User: The target is a TatD DNase family protein from Variovorax.

Target sequence: MNTDSKGARPPLVDIGVNFHSAQLASMTSPLLARAKAAGVAQILATGTSLASSRLALDLAKANPGVVFATAGVHPHGAKSHDTATFHELIELWKCPEVVAVGECGLDYNRNFSTPQAQRTAFEQQLSMAVETRKPLFLHCRDAFTDFHDMLAPVVADGARGVVHCFTGNRAEAEAFLEMGLDIGITGWVTDLQRG

Starting minibinder: GKYVEMVARPVPTDDGIDVYLTGAVYETDDDDEEALEYPSPGIILILAAIMRIPRSKIEIEGMSLADIAFEAIDRFLDYIKSLL

Predicted structure:
């Protein structure tokens, strides 16, 4: 990532936008042109299931150099993840348009899938991020200890990524940053006053 | 309302730490909490910045990596708000 020190304002770098693949699929050509006019260089289409990961890949192939995909199984969908799904995801991860393993991780807030199903799916995807050397697009909610303990050995093996929608405390942020992970913060503009 | 997504990557340098920031602001009336992780395509602002945190400030204030990242995020958010 290059810096530009010539301007009076913070220098511009490559700009990417993260969309769920279903939301991006409903975009029209004028919407994509509007994003490009606003300075969007790259769009990340996020897969969260086998089906949405395939959609993300299709979108990336239809928009080369502009749209890139992730492929993975979100912790909410871990209960439906099986050996057949995993083998099909392996084929998606071979594609150069799929630039990350994810969205994957743990979400103990709602437990739409059991914690054990979530950990099983997450572990499989972590091993593939190491194997493929693709970065991780990570989800963690109310599951810091298990998430960190599962991530630590794969980061030691060279895995990198972003903790998307980080909602933890400062000590948790410190731990992720010390591991070399990026931190994503989301929220309502009027509500983001963390000081 | 306006919803923001920001990503911060602290990068050590000879003179301190540079925090690389990207951000997007969306206009949405979607109130499903899980849908807010994946904002609708009502994009109103996209920007990036590098926020430089000098070694002297880090050393004087005893800043951790989290301190540095959130300092940069707060400054970036203030800048975003000034554009809205």
């Amino acid at each position: 990532m290059n810096t530009d020190s010539k301007g009076a304002r913070p220098p511009l770098v490559d700009i990417g936008v993260n969309f769920h693949s279903a939301q991006l699929a409903s975009m029209t050509s004028p919407l994509l042109a509007r994003a490009k006019a606003a300075g969007v260089a790259q769009i990340l289409a996020t897969g969260t299931s086998l089906a949405s990961s395939r959609l993300a890949l299709d979108l990336a192939k239809a928009n080369p150099g502009v749209v890139f995909a992730t492929a993975g199984v979100h912790p909410h969908g871990a209960k439906s993840h099986d050996t057949a799904t995993f083998h099909e995801l392996i084929e998606l991860w071979k594609c150069p348009e799929v630039v990350a393993v994810g969205e994957c991780g743990l979400d103990y807030n709602r437990n739409f899938s059991t914690p054990q199903a979530q950990r099983t799916a997450f572990e499989q995807q972590l091993s593939m991020a190491v194997e493929t050397r693709k970065p991780l697009f990570l989800h963690c909610r109310d599951a810091f200890t298990d998430f960190h303990d599962m991530l630590a050995p794969v980061v030691a093996d060279g895995a990198r990524g972003v903790v998307h929608c980080f909602t933890g405390n400062r000590a948790e942020a410190e731990a992720f940053l010390e591991m070399g992970l990026d931190i994503g913060i989301t929220g309502w503009v009027t509500d983001l006053q963390r000081g | 309302g306006k919803y923001v997504e920001m990503v911060a990557r602290p990068v050590p340098t000879d003179d301190g730490i540079d925090v690389y920031l990207t951000g997007a602001v969306y206009e949405t009336d979607d109130d499903d909490e899980e849908a807010l992780e994946y904002p609708s395509p009502g994009i109103i602002l996209i920007l990036a910045a590098i926020m430089r945190i000098p070694r002297s400030k880090i050393e004087i204030e005893g800043m951790s990596l989290a301190d540095i990242a959130f300092e940069a995020i707060d400054r970036f958010l203030d800048y975003i708000k000034s554009l809205l």

All structures and outcomes here are computed predictions, untested by experiment. What happens with binder Thr28 to Asp?

Reply: Predicted affinity falls. Thr28, in the binder's second strand, rests against target Trp188, and with Asp the binder cannot be placed reliably. A charge probably suits that aromatic surface poorly.

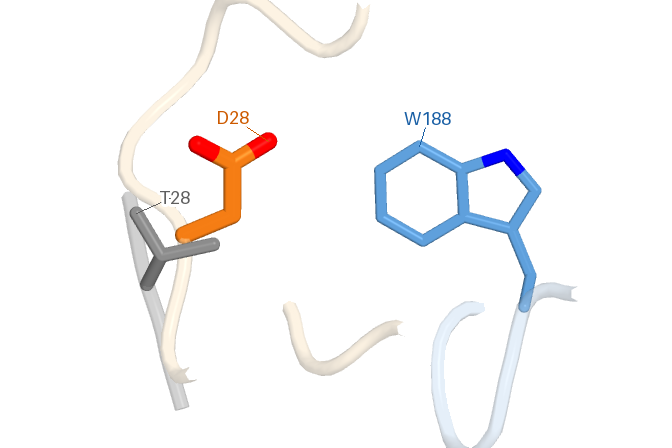
Thr28 to Asp beside target Trp188, with the old side chain gray, the new one orange and target residues blue. Here and below, any dashes link polar atoms that lie close in one sampled model; only those that persist from model to model count as bonds in the text.

User: What about Arg9 to Leu, Leu36 to Arg, Asp67 to Glu and Leu77 to Ser?

Reply: This mutant comes out far behind in the prediction, with no dependable binding mode. In the baseline, Arg9 and Asp67 form salt bridges with target Asp182 and Arg170, while Leu36 covers target Trp188. Disturbing any of these could contribute.

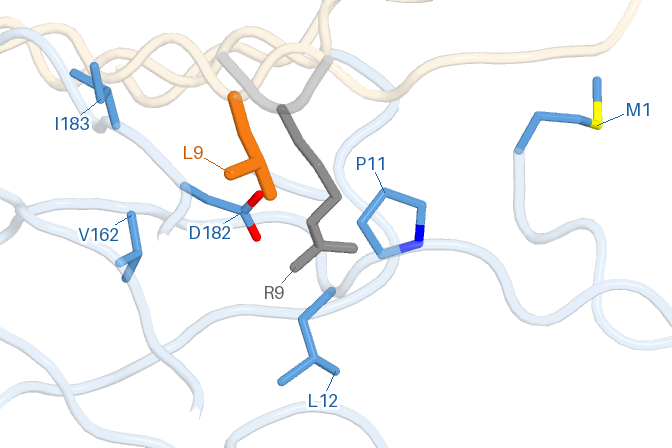
Arg9 to Leu near target Val162, Asp182 and Ile183.

User: And Tyr38 to Gln, Met51 to Ser, Ala66 to Val and Ala69 to Gly?

Reply: Predicted affinity is much lower, and the new contacts are uncertain. Tyr38 originally meets target His20 and Gln23, and Ala66 sits against target Glu174. Losing the ring, crowding that glutamate or loosening the binder's third helix with glycine might each hurt.

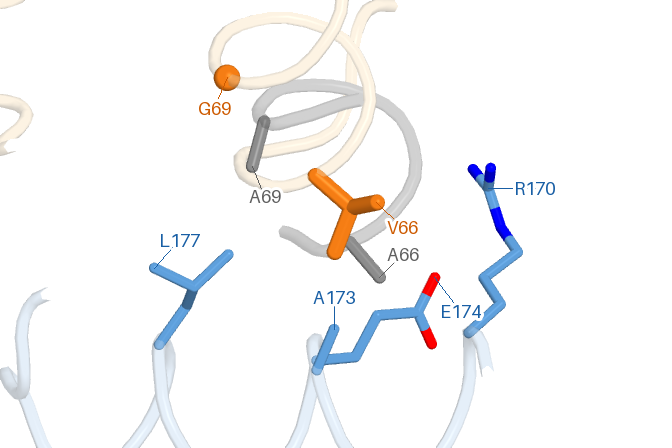
Ala66 to Val and Ala69 to Gly near target Glu174 and Leu177.

User: Next is Glu5 to Ile, Glu34 to Thr, Glu37 to Trp and Ala48 to Glu.

Reply: The modelled interaction gets much weaker, leaving no trustworthy arrangement. The mutant removes the side chains that hydrogen-bond to target Asn18 and His164 (Glu5) and pair with target Arg141 (Glu37), though their effects cannot be separated.

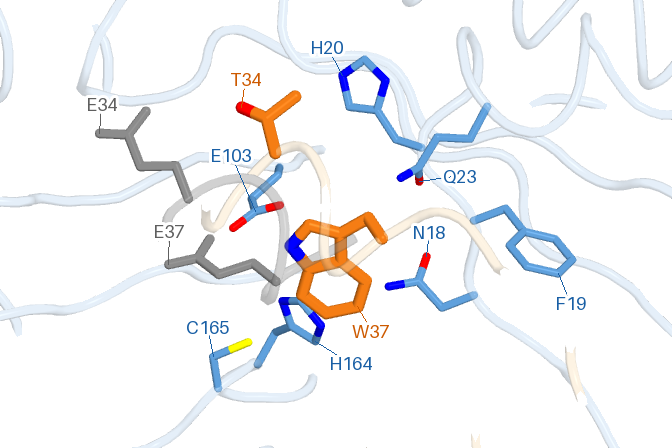
Glu37 to Trp and Glu34 to Thr, overlaid on the earlier pose, near target His20, Glu103 and His164.

User: What does Ala69 to Leu do?

Reply: Predicted affinity rises. Ala69, in the third helix, hardly reaches target Leu177, whereas leucine nestles against both it and target Ile183, probably filling a hydrophobic gap. The binder also shifts, and its Glu33 gains a salt bridge with target Arg141. This becomes the baseline.

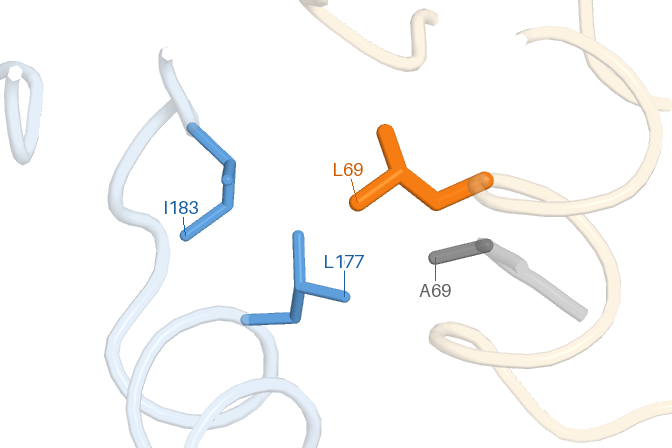
Ala69 to Leu with target Leu177 and Ile183.

User: And Ala24 to Asn?

Reply: The predicted effect is strongly negative. Ala24, in the second strand, grazes target Val17 and Phe19. The mutant has no reliable placement, suggesting that a larger, polar group fits badly beside those hydrophobic residues.

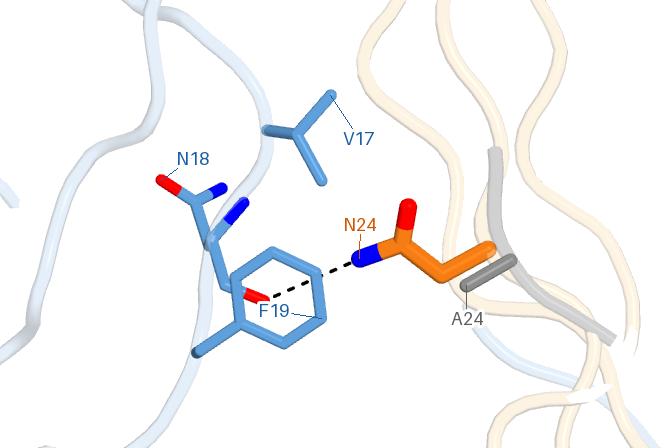
Ala24 to Asn near target Val17, Asn18 and Phe19.

User: How about Thr22 to Ser?

Reply: Predicted affinity falls sharply. This second-strand threonine only brushes target Gly16 and Val17, while serine hydrogen-bonds to the Gly16 backbone, so local contacts do not explain the drop. Losses elsewhere may matter, including binder Tyr38's hydrogen bond to target Glu103.

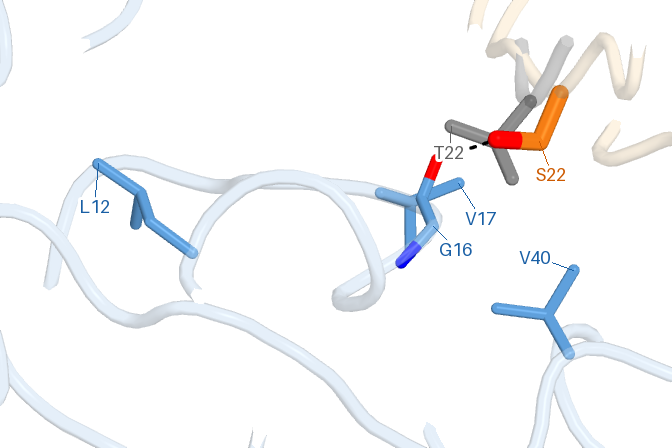
Thr22 to Ser near target Gly16 and Val17.

User: What of Lys2 to Arg, Asp30 to Lys, Glu37 to Asp and Ile46 to Thr?

Reply: It comes out behind in the prediction. Arg2 keeps the backbone bond to target Val189, but the shorter Asp37 loses hydrogen bonds to target His74 and His139. Thr46 finds the backbone of target Ala38 and Gly39. The binder shifts and its Glu33 salt bridge disappears, so no single cause is clear.

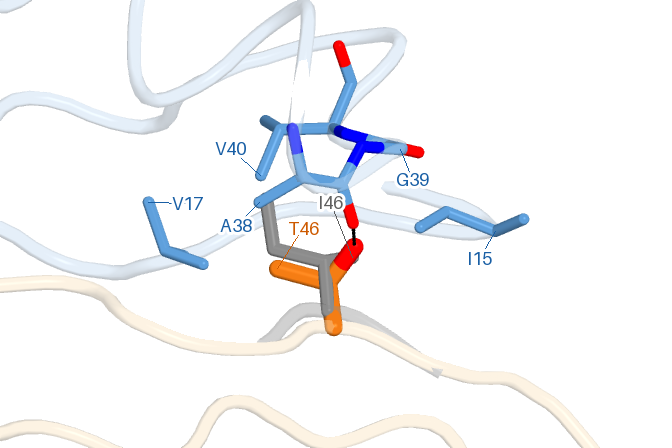
Ile46 to Thr near target Ala38, Gly39 and Val40, with the old binder overlaid on the new pose.

User: And Glu5 to Gln, Ile43 to Leu and Ile46 to Thr?

Reply: The modelled interaction gets stronger. Loop residue 43 moves from target Phe19 and Leu31 to Val17, Ala35 and Ala38. Residue 46, in the third strand, trades target Phe19, Arg34 and Ala35 for Val40 and a hydrogen bond to the Ala38 backbone. Gln5 stays against target Thr186. Thr46 also appears in the previous mutant, so it guarantees no gain. All three substitutions join the baseline.

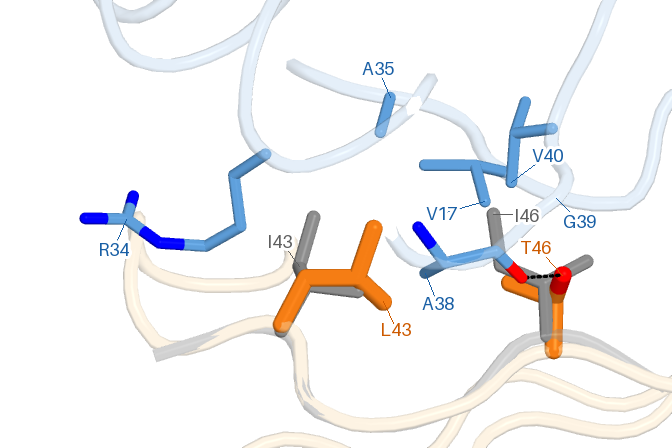
Ile46 to Thr and Ile43 to Leu near target Val17, Ala38 and Val40, with the old binder overlaid on the new pose.

User: What about Glu33 to Pro?

Reply: Predicted affinity is essentially unchanged, and the baseline keeps Glu33. Proline gives up this first-helix residue's salt bridge with target Arg141, which may be dispensable because binder Glu37 also pairs with that arginine.

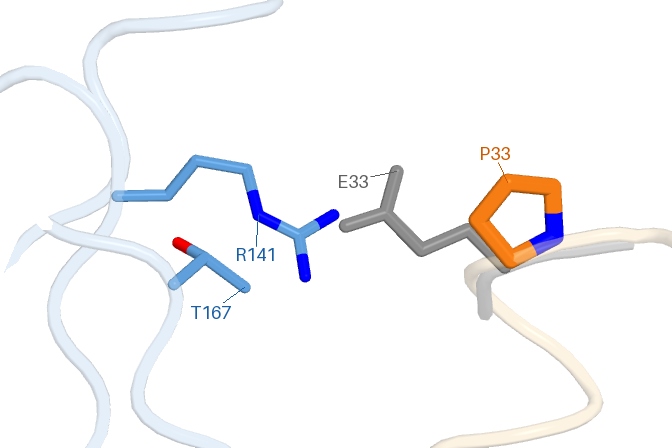
Glu33 to Pro near target Arg141 and Thr167.

User: Next is Leu65 to Ala, Leu69 to Met and Leu77 to Ile.

Reply: Predicted affinity is far lower, with no dependable pose. These third-helix leucines together cover target Leu177, Glu178, Ile183, Leu192 and Gln193. Shrinking or reshaping them plausibly spoils the fit.

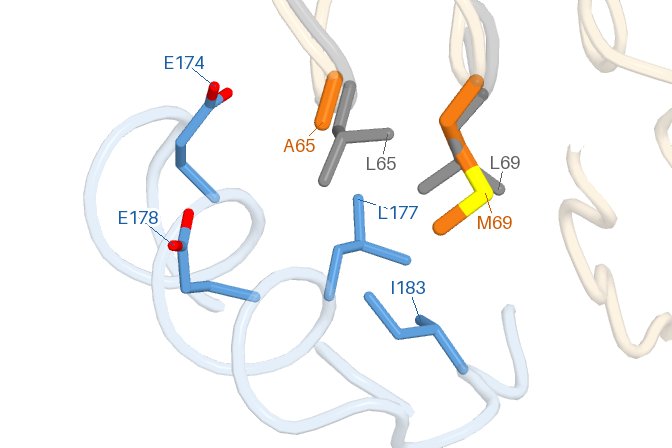
Leu65 to Ala and Leu69 to Met near target Leu177, Glu178 and Ile183.

User: And Met6 to Gln, Thr22 to Asn, Asp31 to Asn and Thr46 to Asp?

Reply: The mutant lands far behind in the prediction, its contacts unresolved. Met6 lies against target Ile185 in the baseline, and Thr46 against target Val40. More polar replacements may suit those hydrophobic partners poorly.

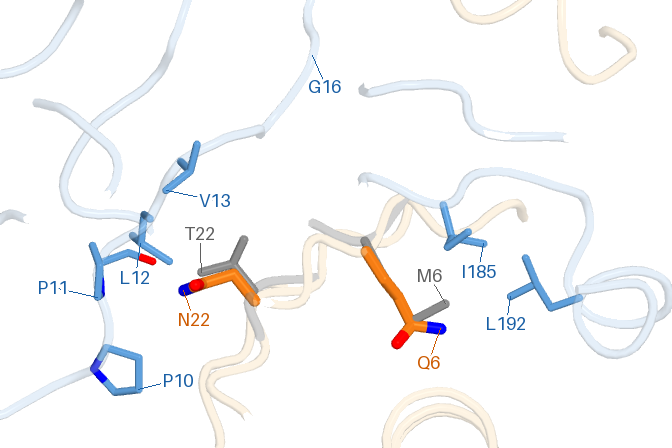
Met6 to Gln and Thr22 to Asn near target Val13 and Ile185.

User: How about Thr28 to Lys, Glu37 to Trp, Leu43 to Trp and Lys81 to Ser?

Reply: The modelled interaction weakens greatly. Lys28 loses contact with target Trp188, Trp37 cannot form the salt bridge with target Arg141, and Ser81 no longer reaches target Val189. Trp43 still finds hydrophobic partners, so those losses may be the larger problem.

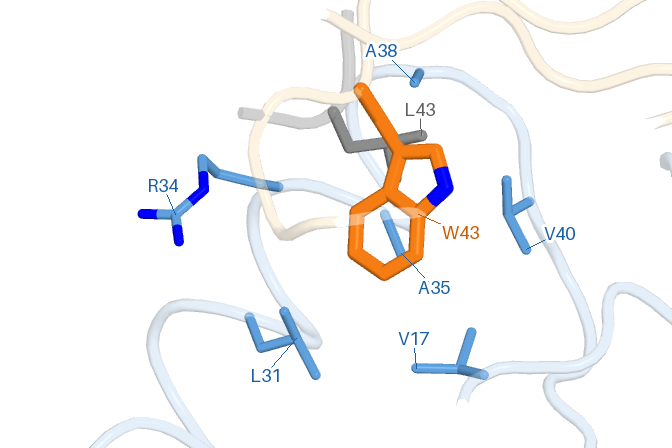
Leu43 to Trp near target Val17, Leu31 and Ala35.

User: What follows from Ser40 to Asp, Leu43 to Lys, Leu45 to Ala and Lys81 to Leu?

Reply: The predicted effect is negative. Asp40 gains a salt bridge with target Arg34, but Lys43 abandons target Val17, Ala35 and Ala38. Leu81 keeps target Val189 while losing a hydrogen bond to target Gln193. The new charge pair apparently cannot compensate.

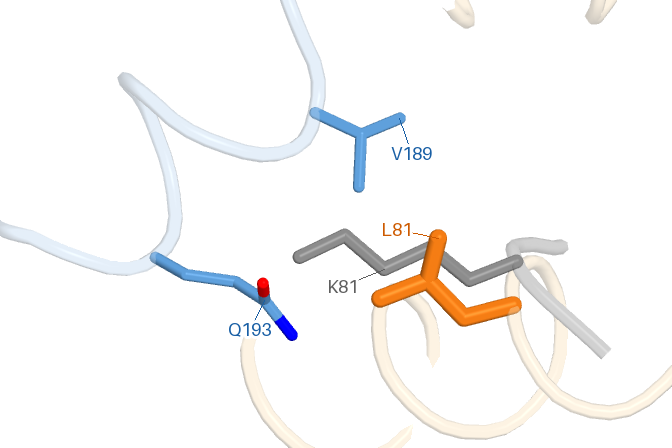
Lys81 to Leu with target Val189 and Gln193.

User: And Ala8 to Glu?

Reply: Predicted affinity drops steeply, and the binder's position becomes uncertain. Ala8, in the first strand, pairs backbone to backbone with target Ile183. Glutamate could make the same bond, so its bulk or charge is the likely obstacle.

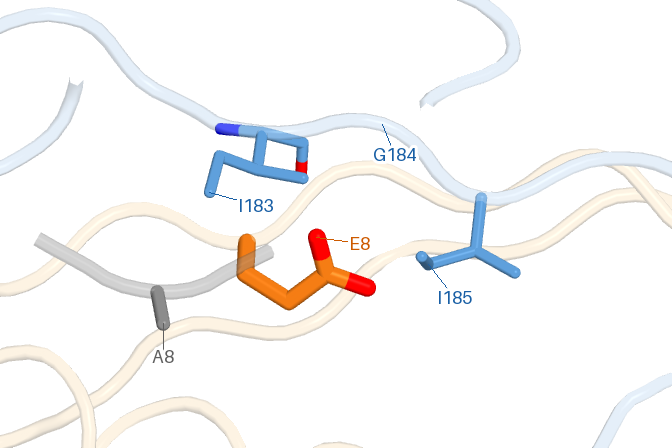
Ala8 to Glu beside target Ile183, Gly184 and Ile185.

User: What about Asp30 to Pro, Asp31 to Leu, Leu36 to Phe and Pro41 to Val?

Reply: The modelled interaction is much weaker. The binder shifts, and its residues 36 and 28 both leave target Trp188. Val41 keeps a backbone bond to target Arg34 but loses target Met27 and Leu31. Reduced hydrophobic contact is a plausible cause.

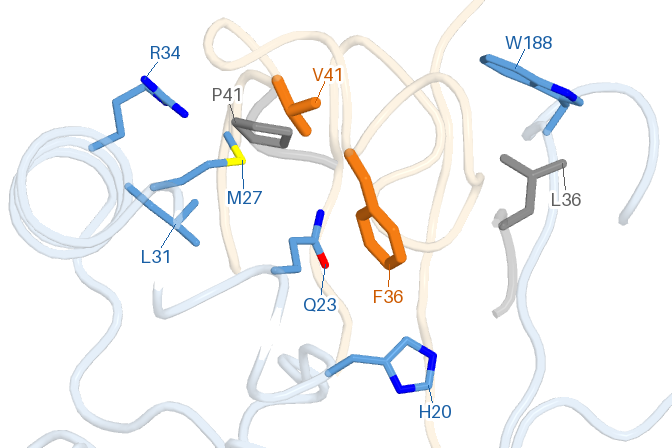
Pro41 to Val and Leu36 to Phe near target Met27, Leu31 and Trp188.

User: And Glu33 to Leu, Leu65 to Phe and Phe70 to Met?

Reply: This one comes out far behind in the prediction, without a reliable pose. Leu65 normally touches target Leu177 and Glu178, and Phe70 target Arg170. Since position 33 tolerates proline, the third-helix substitutions are the likelier cause.

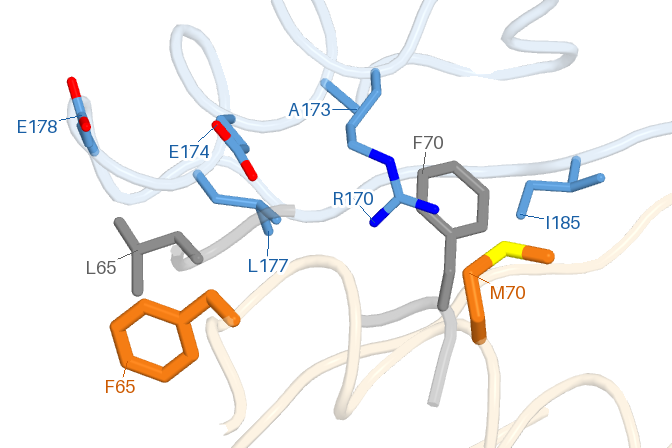
Leu65 to Phe and Phe70 to Met near target Arg170, Leu177 and Glu178.

User: How about Pro10 to Leu, Tyr38 to His, Pro41 to Gly and Ser64 to Lys?

Reply: Predicted affinity is higher, and all four enter the baseline. Leu10 retains contact with target Leu177. Like tyrosine, His38 meets target His20 and Thr46 and hydrogen-bonds to target Glu103. Gly41 loses most of proline's contacts, while Lys64 leans on target Glu174 where serine makes a hydrogen bond. These contacts do not clearly explain the gain.

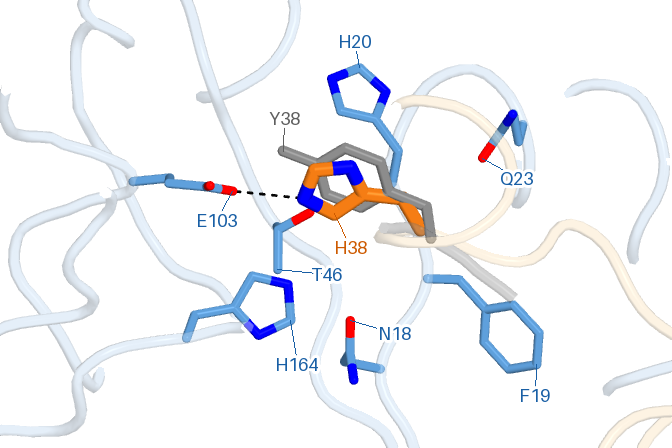
Tyr38 to His near target His20, Thr46 and Glu103.

User: Which design is best overall, and what does this target want?

Reply: The current baseline is best, far ahead of the start in the prediction. It carries Glu5 to Gln, Pro10 to Leu, Tyr38 to His, Pro41 to Gly, Ile43 to Leu, Ile46 to Thr, Ser64 to Lys and Ala69 to Leu.

Final sequence: GKYVQMVARLVPTDDGIDVYLTGAVYETDDDDEEALEHPSGGLILTLAAIMRIPRSKIEIEGMKLADILFEAIDRFLDYIKSLL

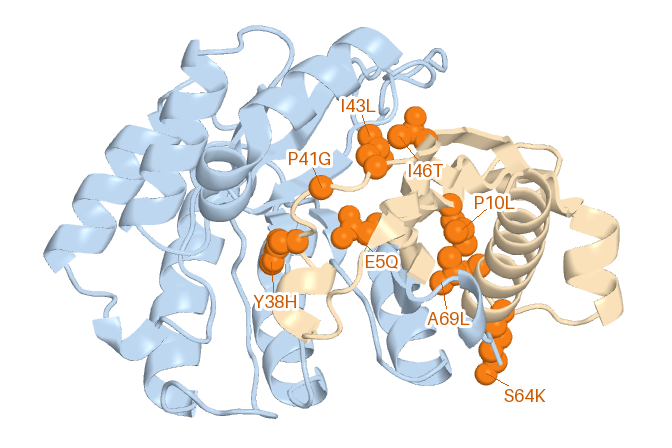
The final complex, with the target pale blue, the binder pale orange and substituted side chains as orange spheres.

The predictions favor a first strand whose residues 2, 4, 6 and 8 pair with the target backbone from Val189 to Ile183. Beside it, they favor a hydrophobic helix face, with Leu65 and Leu69 on target Leu177. Leucine at 69, which also reaches target Ile183, is the only gain isolated to one substitution.

Mostly from combined substitutions, they also favor Met6 on target Ile185, Thr28 and Leu36 on target Trp188, Leu43 on target Val17, glutamate at 37 near target Arg141, and a hydrogen-bonding ring at 38 near target Glu103.

They argue against larger polar groups at binder Ala8 and Ala24, charges at 28 and probably 43, and even the modest change of Thr22 to Ser. An added salt bridge or hydrogen bond does not ensure higher predicted affinity when other contacts are lost.